Scientist: The surface this binder covers is a stretch of strands, flanked by loops and a helix, on a winged helix-turn-helix transcriptional regulator from Candidatus Methanofastidiosa.

The target sequence, possibly one domain of the protein, is: METRDENSVLTRTEMQIIKSLKLSFRTYDDLEKEGVGDSKTLNSAINALLSKRLMSQMIKENDLGYSTEYFLTPKGIEMSKILSLMRIYKFPDEGMTRMKLKILEFLDKEKKLEKITEFLDIEEAEVKRNLRVLVNTNLIKKEEDIYSITYPGGKFLSLFLK

The starting minibinder, 87 residues long, is: PMMTKKVREEMIAYSATILKMILPKKDFPVIKEAKDMLNKVSNKDLYDIMAVFMKEARKHEATSDPDERKKIAKKVVAFVRKWKKKV

This is the structural model for those sequences.
């Protein structure tokens, strides 16, 4: 059964974790205290970031036992720089989706709404909802009915297109 | 800290990324010096050195004063060279 999570490329929680790890080592407890979600959401996001190689982990011994500390990989650090240029709090929970990435890729040249709607072949209302998120988060800009990719949008896209 | 060989390699790669954020291009050869030194240190020393690099990078990001940024870069170069002598 397909779910909204399968459609996500990078959730809002994952983005929040990446920002929290900027130039820091953090434990699970450190991340939990930042209120990025409940334990299930946090565990899922941690596992996703490890799988995507945006984050790595190490085990640190202390006087009371062992703890896991998380840190960004070089790719994760590049992502953190890009996220600082965005308004990530304006994403819905599912964050960046494959649909939104397709839109970013299509906007390598500026396009009018009509062309974007034609390209995606979905309801115009759904296209507008996706575009609104991308504008609000600073990944694209809108001038009249013309949409174009921003610098952060282009950099974000390049990290996911290899 | 317990680090696999792979985690050590990732952390050392992270050090290069951090140092590129701090150091002017004229000091980029210091990055190779740091990586060579980090390959020789214990897991504990690697962790402690990385914590210092991250702290200095946070200070570098927090200021717009080019003189303060130059001081931070000089401090980091000296720190790397001091550790290099220990290994």
């Amino acid at each position: 059964m397909e779910t909204r999570d399968e459609n996500s490329v990078l959730t809002r929680t994952e983005m929040q974790i990446i920002k929290s790890l900027k130039l820091s080592f953090r434990t699970y407890d450190d991340l939990e205290k930042e209120g990025v979600g409940d334990s299930k959401t946090l565990n899922s996001a941690i596992n996703a970031l490890l799988s995507k190689r945006l984050m790595s982990q190490m085990i640190k011994e202390n006087d009371l036992g062992y703890s896991t500390e998380y840190f960004l990989t070089p790719k994760g650090i590049e992502m953190s720089k890009i996220l600082s240029l965005m308004r990530i709090y304006k994403f819905p929970d599912e964050g960046m989706t494959r649909m939104k990435l397709k839109i970013l890729e299509f906007l390598d040249k500026e396009k009018k709404l009509e062309k974007i709607t034609e390209f995606l072949d979905i309801e115009e209302a759904e296209v507008k909802r996706n575009l609104r998120v991308l504008v609000n988060t600073n990944l694209i800009k809108k001038e009249e009915d013309i949409y174009s990719i921003t610098y952060p949008g282009g950099k974000f896209l390049s990290l996911f297109l290899k | 800290p317990m680090m696999t060989k792979k985690v050590r390699e990732e952390m050392i790669a992270y050090s290069a990324t951090i140092l590129k954020m701090i150091l002017p291009k004229k000091d980029f050869p210091v990055i190779k010096e740091a990586k060579d030194m980090l390959n020789k240190v214990s897991n504990k020393d690697l962790y402690d050195i990385m914590a210092v690099f991250m702290k200095e990078a946070r200070k570098h990001e927090a200021t717009s004063d080019p003189d303060e940024r130059k001081k931070i870069a000089k401090k980091v170069v000296a720190f790397v060279r001091k550790w290099k002598k220990k290994v």

How do they meet?

Colleague: All the structures and binding outcomes here are computed predictions, with no laboratory measurement behind them. The binder's opening loop runs beside target I59, and its first helix crosses target R53, F71 and I77. Its third helix covers the target loop from K22 to F25 and reaches the strands through binder Y47. Each variant is compared with the template, meaning the best design so far.

Scientist: What does E10->R do in the binder's first helix?

Colleague: Predicted binding is reduced. The glutamate forms a salt bridge with target R53 and a hydrogen bond to target S56. Arginine keeps the hydrogen bond but brings a positive charge close to R53, so repulsion is the likely cost. The template stays.

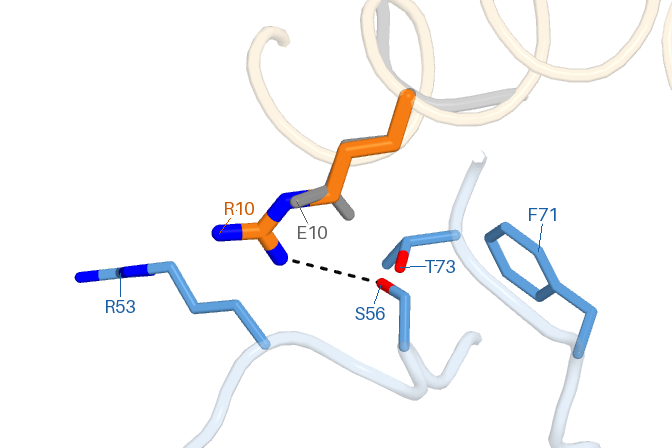
E10->R, with the old side chain in gray, the new one in orange, and target R53, S56, F71 and T73 in blue. Each close-up shows one of several predicted models, with close polar atoms joined by dashes; only those that persist from model to model count as bonds in the text.

Scientist: And its neighbor, M11->K?

Colleague: That variant is expected to be a far weaker binder. Methionine lies against target F25, M58 and F71. Lysine retains the latter two but loses F25, which binder Y14 now touches. Placing a charge in this hydrophobic patch probably costs much of the lysine's favorable contact with water.

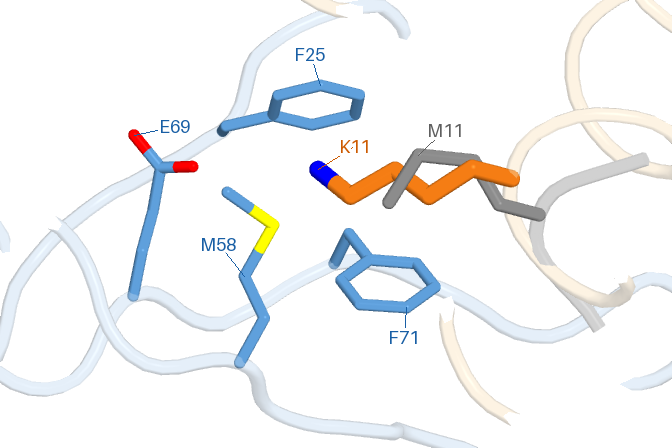
M11->K beside target F25, M58, E69 and F71.

Scientist: How does V7->Q fare, a turn earlier in that helix?

Colleague: Predicted binding is improved, and this variant becomes the template. Valine touches target F71, whereas glutamine rests against target Q57, and binder E10 gains contact with target S56. A longer, polar side chain may suit this polar part of the strand.

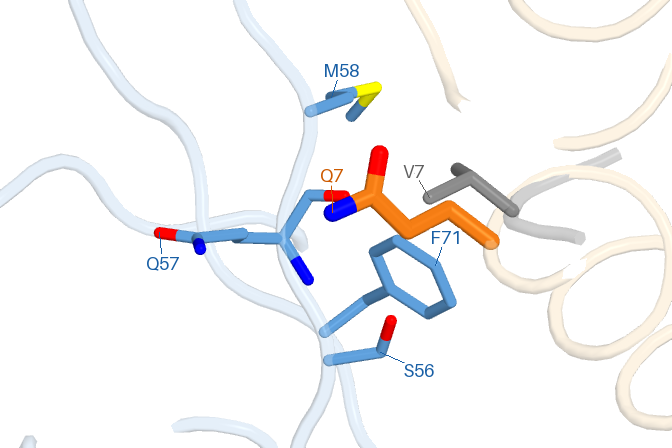
V7->Q with target S56, Q57, M58 and F71.

Scientist: What about R58->L in the binder's third helix?

Colleague: Predicted binding is essentially unchanged, so the template keeps arginine. Both side chains lean on target L23, but only arginine donates a hydrogen bond to its backbone. That bond apparently adds little beyond what leucine's nonpolar contact provides.

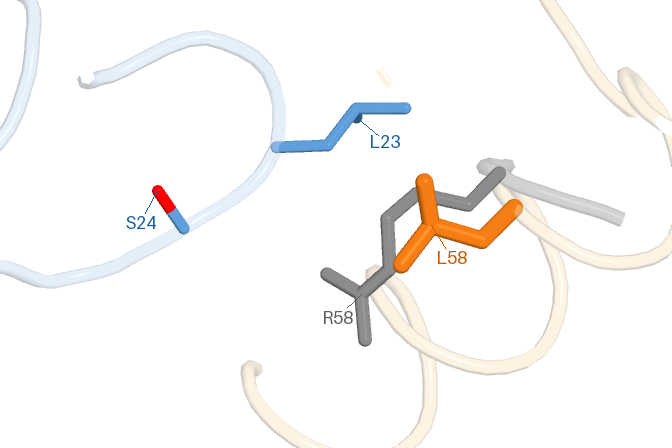
R58->L next to target L23 and S24.

Scientist: Back at binder position 7, what comes of Q7->T?

Colleague: It is less likely to bind, by the model. Threonine hydrogen-bonds to the backbone of target Q57 and touches target F71. However, glutamine's packing against Q57 goes, as does that of binder E10 against target S56. Short and branched like valine, threonine may lack the reach for that arrangement.

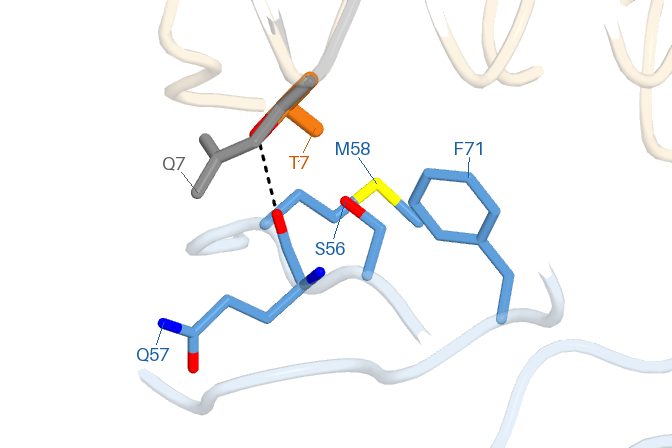
Q7->T among target S56, Q57, M58 and F71.

Scientist: Suppose the binder takes an aromatic ring, with E10->Y?

Colleague: Predicted binding stays about level, and the substitution is not kept. The salt bridge to target R53 and hydrogen bond to S56 disappear, while the ring spreads over target S56, F71, T73 and P74. Binder K6 is no longer near the like charge of R53, and binder Q7 trades its packing against target Q57 for a backbone hydrogen bond. Broader contact and less repulsion may offset the losses.

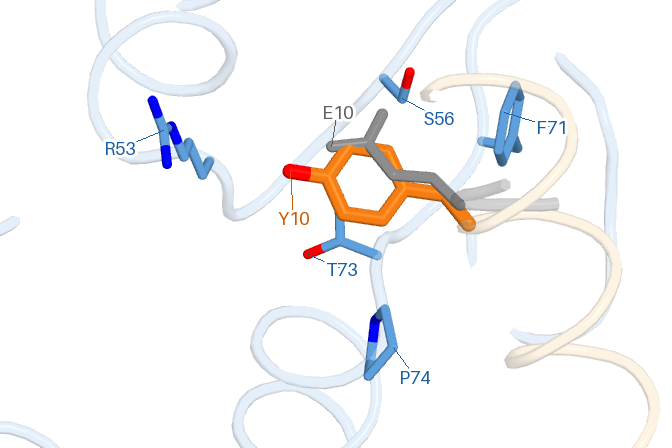
E10->Y with target R53, S56, F71, T73 and P74.

Scientist: And E10->R on this template, which carries Q7?

Colleague: Predicted binding is greatly reduced. Arginine again replaces attraction to target R53 with repulsion. Here it also loses the hydrogen bond to target S56 and the contact with T73, though it still touches S56. Those losses may explain the larger penalty in this background.

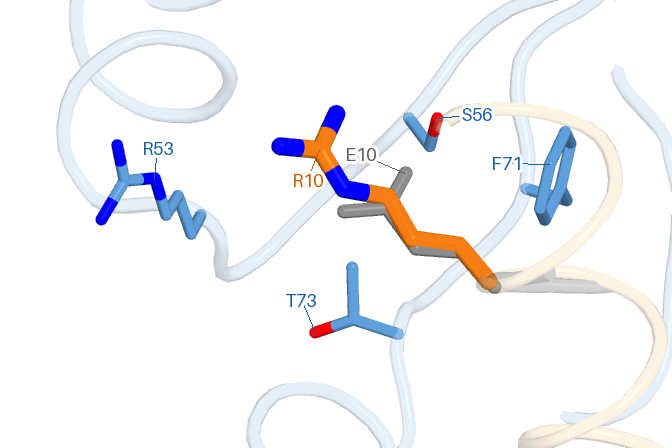
E10->R beside target R53, S56, F71 and T73.

Scientist: What happens with A13->V, further along the first helix?

Colleague: It is about as likely to bind, by the model, so alanine stays. Either side chain meets target P74. Elsewhere, binder Q7 swaps packing for a backbone hydrogen bond at target Q57, binder E10 shifts its packing from target S56 to P74, and binder Y14 bonds to the backbone of target L21. These rearrangements bring no evident net gain.

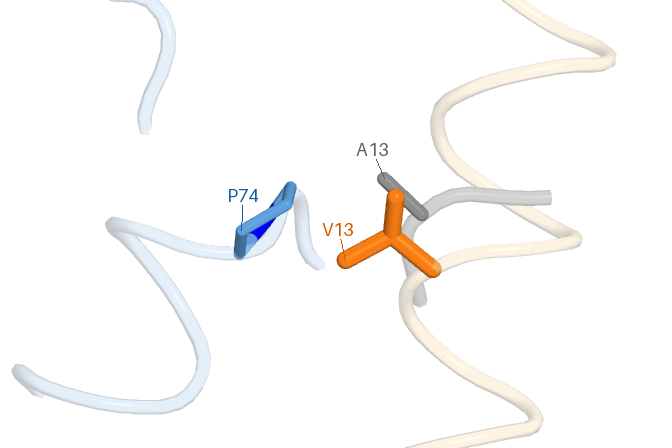
A13->V next to target P74.

Scientist: How about shortening the binder's acid, E10->D?

Colleague: This variant is expected to be a stronger binder, and D10 joins Q7 in the template. Aspartate preserves the salt bridge with target R53 and the hydrogen bond and packing with S56, while touching F71 in place of T73. With one less rotatable bond, it may give up less freedom to make the same polar interactions.

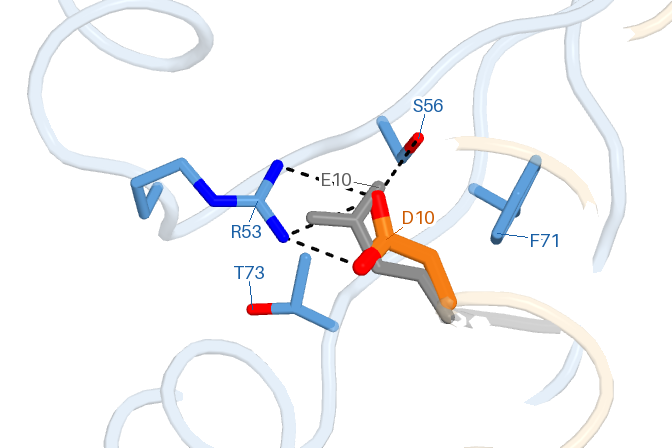
E10->D with target R53, S56, F71 and T73.

Scientist: What does M54->W do in the third helix?

Colleague: It reduces predicted binding. Tryptophan keeps methionine's contacts with target L23, S24 and F25 and adds F71, but binder I18 comes away from L23. The bulky ring may disturb how the neighboring helix sits, outweighing its own extra contact.

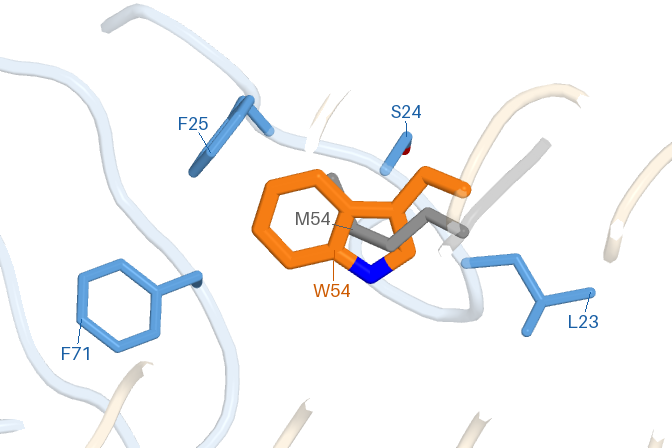
M54->W against target L23, S24, F25 and F71.

Scientist: And M11->I in the first helix?

Colleague: A weaker binder is expected. Isoleucine reaches only target F71, leaving F25 and M58. Binder I18 also loses target L23, although binder Q7 gains a hydrogen bond to the backbone of target Q57. Hydrophobicity alone seems insufficient here, since methionine's long, unbranched chain spans a patch that isoleucine does not.

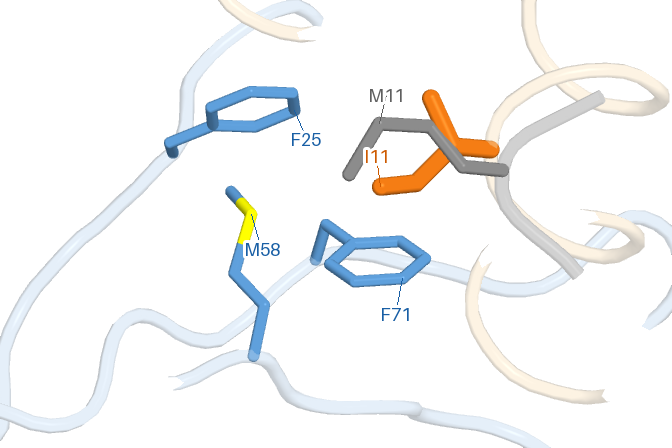
M11->I beside target F25, M58 and F71.

Scientist: What follows from M54->A in the binder?

Colleague: Predicted binding hardly moves, and the template keeps methionine. Alanine only grazes target L23 and gives up S24 and F25. Binder M3 loses target M58, binder M11 loses F25, and binder Y14 loses a hydrogen bond to the L23 backbone. In return, Y14 meets F25 and binder T17 meets target P74, which may compensate. So losing the contact between M11 and F25 is not always costly by itself.

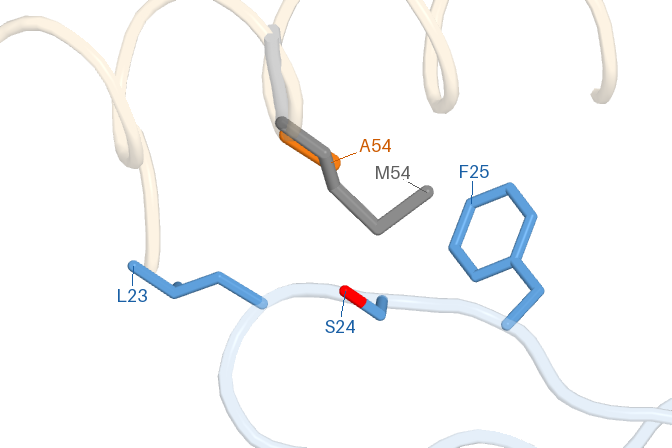
M54->A with target L23, S24 and F25.

Scientist: How does the binder respond to Q7->H?

Colleague: By the model, it becomes less likely to bind. Histidine still lies against target Q57 and adds a hydrogen bond to its backbone, so the contacts don't explain the decline. As with threonine, a new hydrogen bond is no guarantee of a gain.

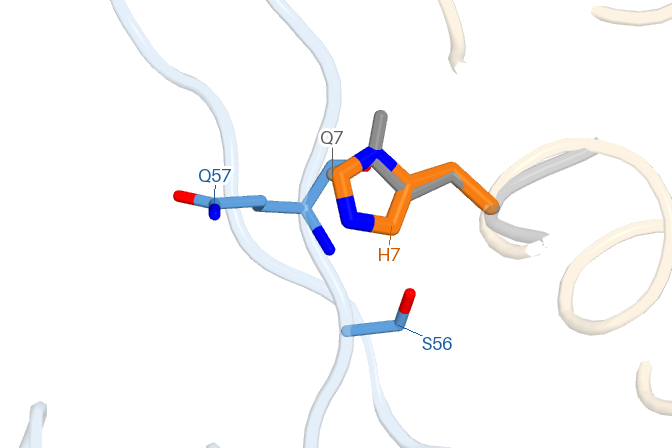
Q7->H next to target S56 and Q57.

Scientist: What about M2->K in the binder's opening loop?

Colleague: Predicted binding is much the same, and methionine stays. Lysine loses the packing against target I59 and Y66, and binder I18 loses target L23. The hydrogen bond to I59 survives, running from backbone to backbone, which may be why this position tolerates a different side chain.

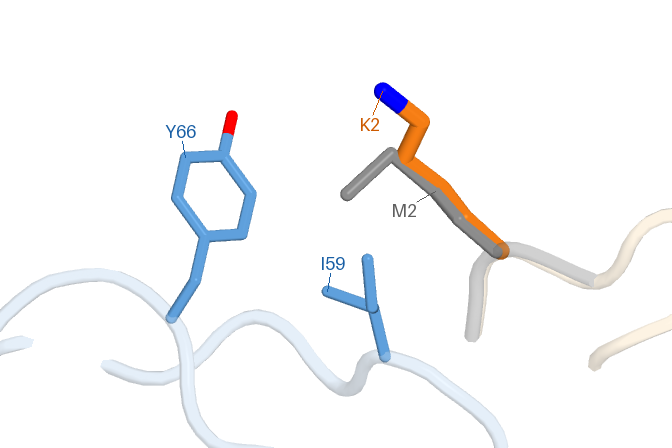
M2->K beside target I59 and Y66.

Scientist: And reversing a charge in the first helix, K6->E?

Colleague: The variant is expected to be neither clearly stronger nor clearly weaker as a binder, so the template keeps lysine. Glutamate turns a like-charge pairing with target R53 into packing and a salt bridge. That looks favorable, but R53 already pairs with binder D10, and a second acid may have little to add.

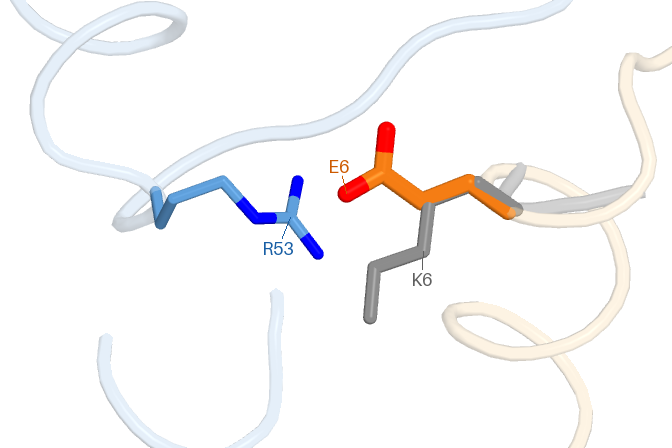
K6->E with target R53.

Scientist: What does T17->V do further down that helix?

Colleague: It leaves predicted binding roughly unchanged and is not carried forward. Threonine and valine have similar shapes, and both rest against target I77. Exchanging a hydroxyl for a methyl group seems to matter little to that contact.

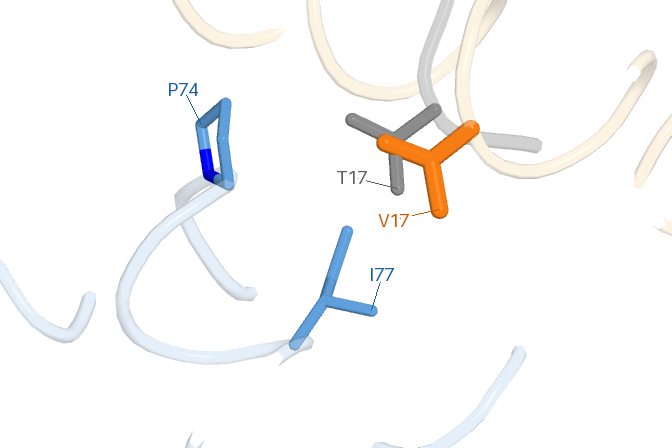
T17->V near target P74 and I77.

Scientist: And Y14->S, in the same helix?

Colleague: Predicted binding is improved, and serine enters the template. Tyrosine lies against target F71 and I77 and hydrogen-bonds to the backbone of target L23. Serine instead bonds to the backbone of target L72. Binder T17, I18 and M50 gain contacts with target P74, I77 and F71, respectively, suggesting that removing the ring lets both helices settle more snugly.

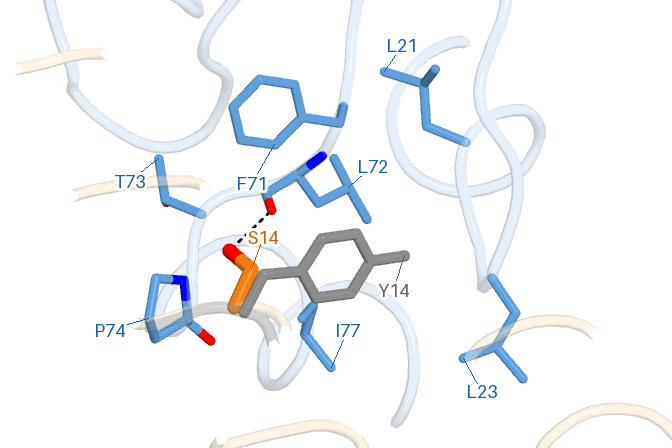
Y14->S among target L21, L23, F71, L72, T73, P74 and I77.

Scientist: Which design comes out best overall?

Colleague: The one combining V7->Q, E10->D and Y14->S. It is expected to be a far stronger binder than the start, and its interface is predicted with confidence.

Its sequence is: PMMTKKQREDMIASSATILKMILPKKDFPVIKEAKDMLNKVSNKDLYDIMAVFMKEARKHEATSDPDERKKIAKKVVAFVRKWKKKV

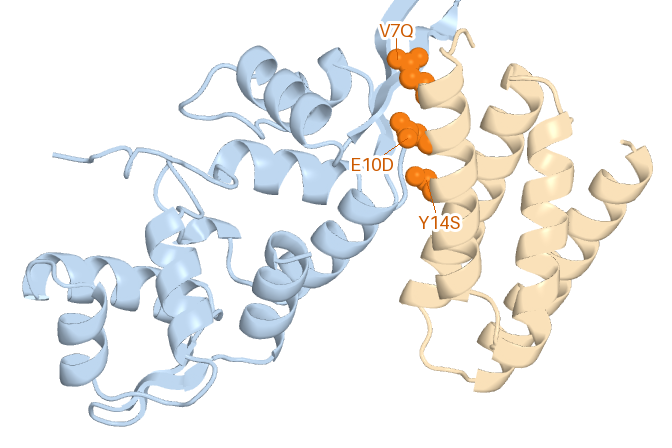
The whole final complex, with the target in pale blue, the binder in pale orange, and side chains that differ from the start as orange spheres.

Scientist: So what does this target want from a binder?

Colleague: The predictions favor a closely fitted first helix. At binder position 7, glutamine against target Q57 does better than valine, threonine or histidine. At 10, they favor a short acid facing target R53 and S56. At 11, they favor a long, flexible, uncharged methionine over target F25, M58 and F71. At 14, a small serine bonds to the target backbone and appears to leave room for its neighbors.

Around that core, binder Y47 contacts target F25, M58, K60 and E69, binder M21 and M50 add packing, and binder E61 pairs with target K22, though no variant tests their importance. The substitutions at binder positions 2, 6, 13, 17 and 58 make little predicted difference, as does alanine at 54. The predictions argue against a positive charge at 10, lysine or a shorter branched side chain at 11, and the bulk of tryptophan at 54.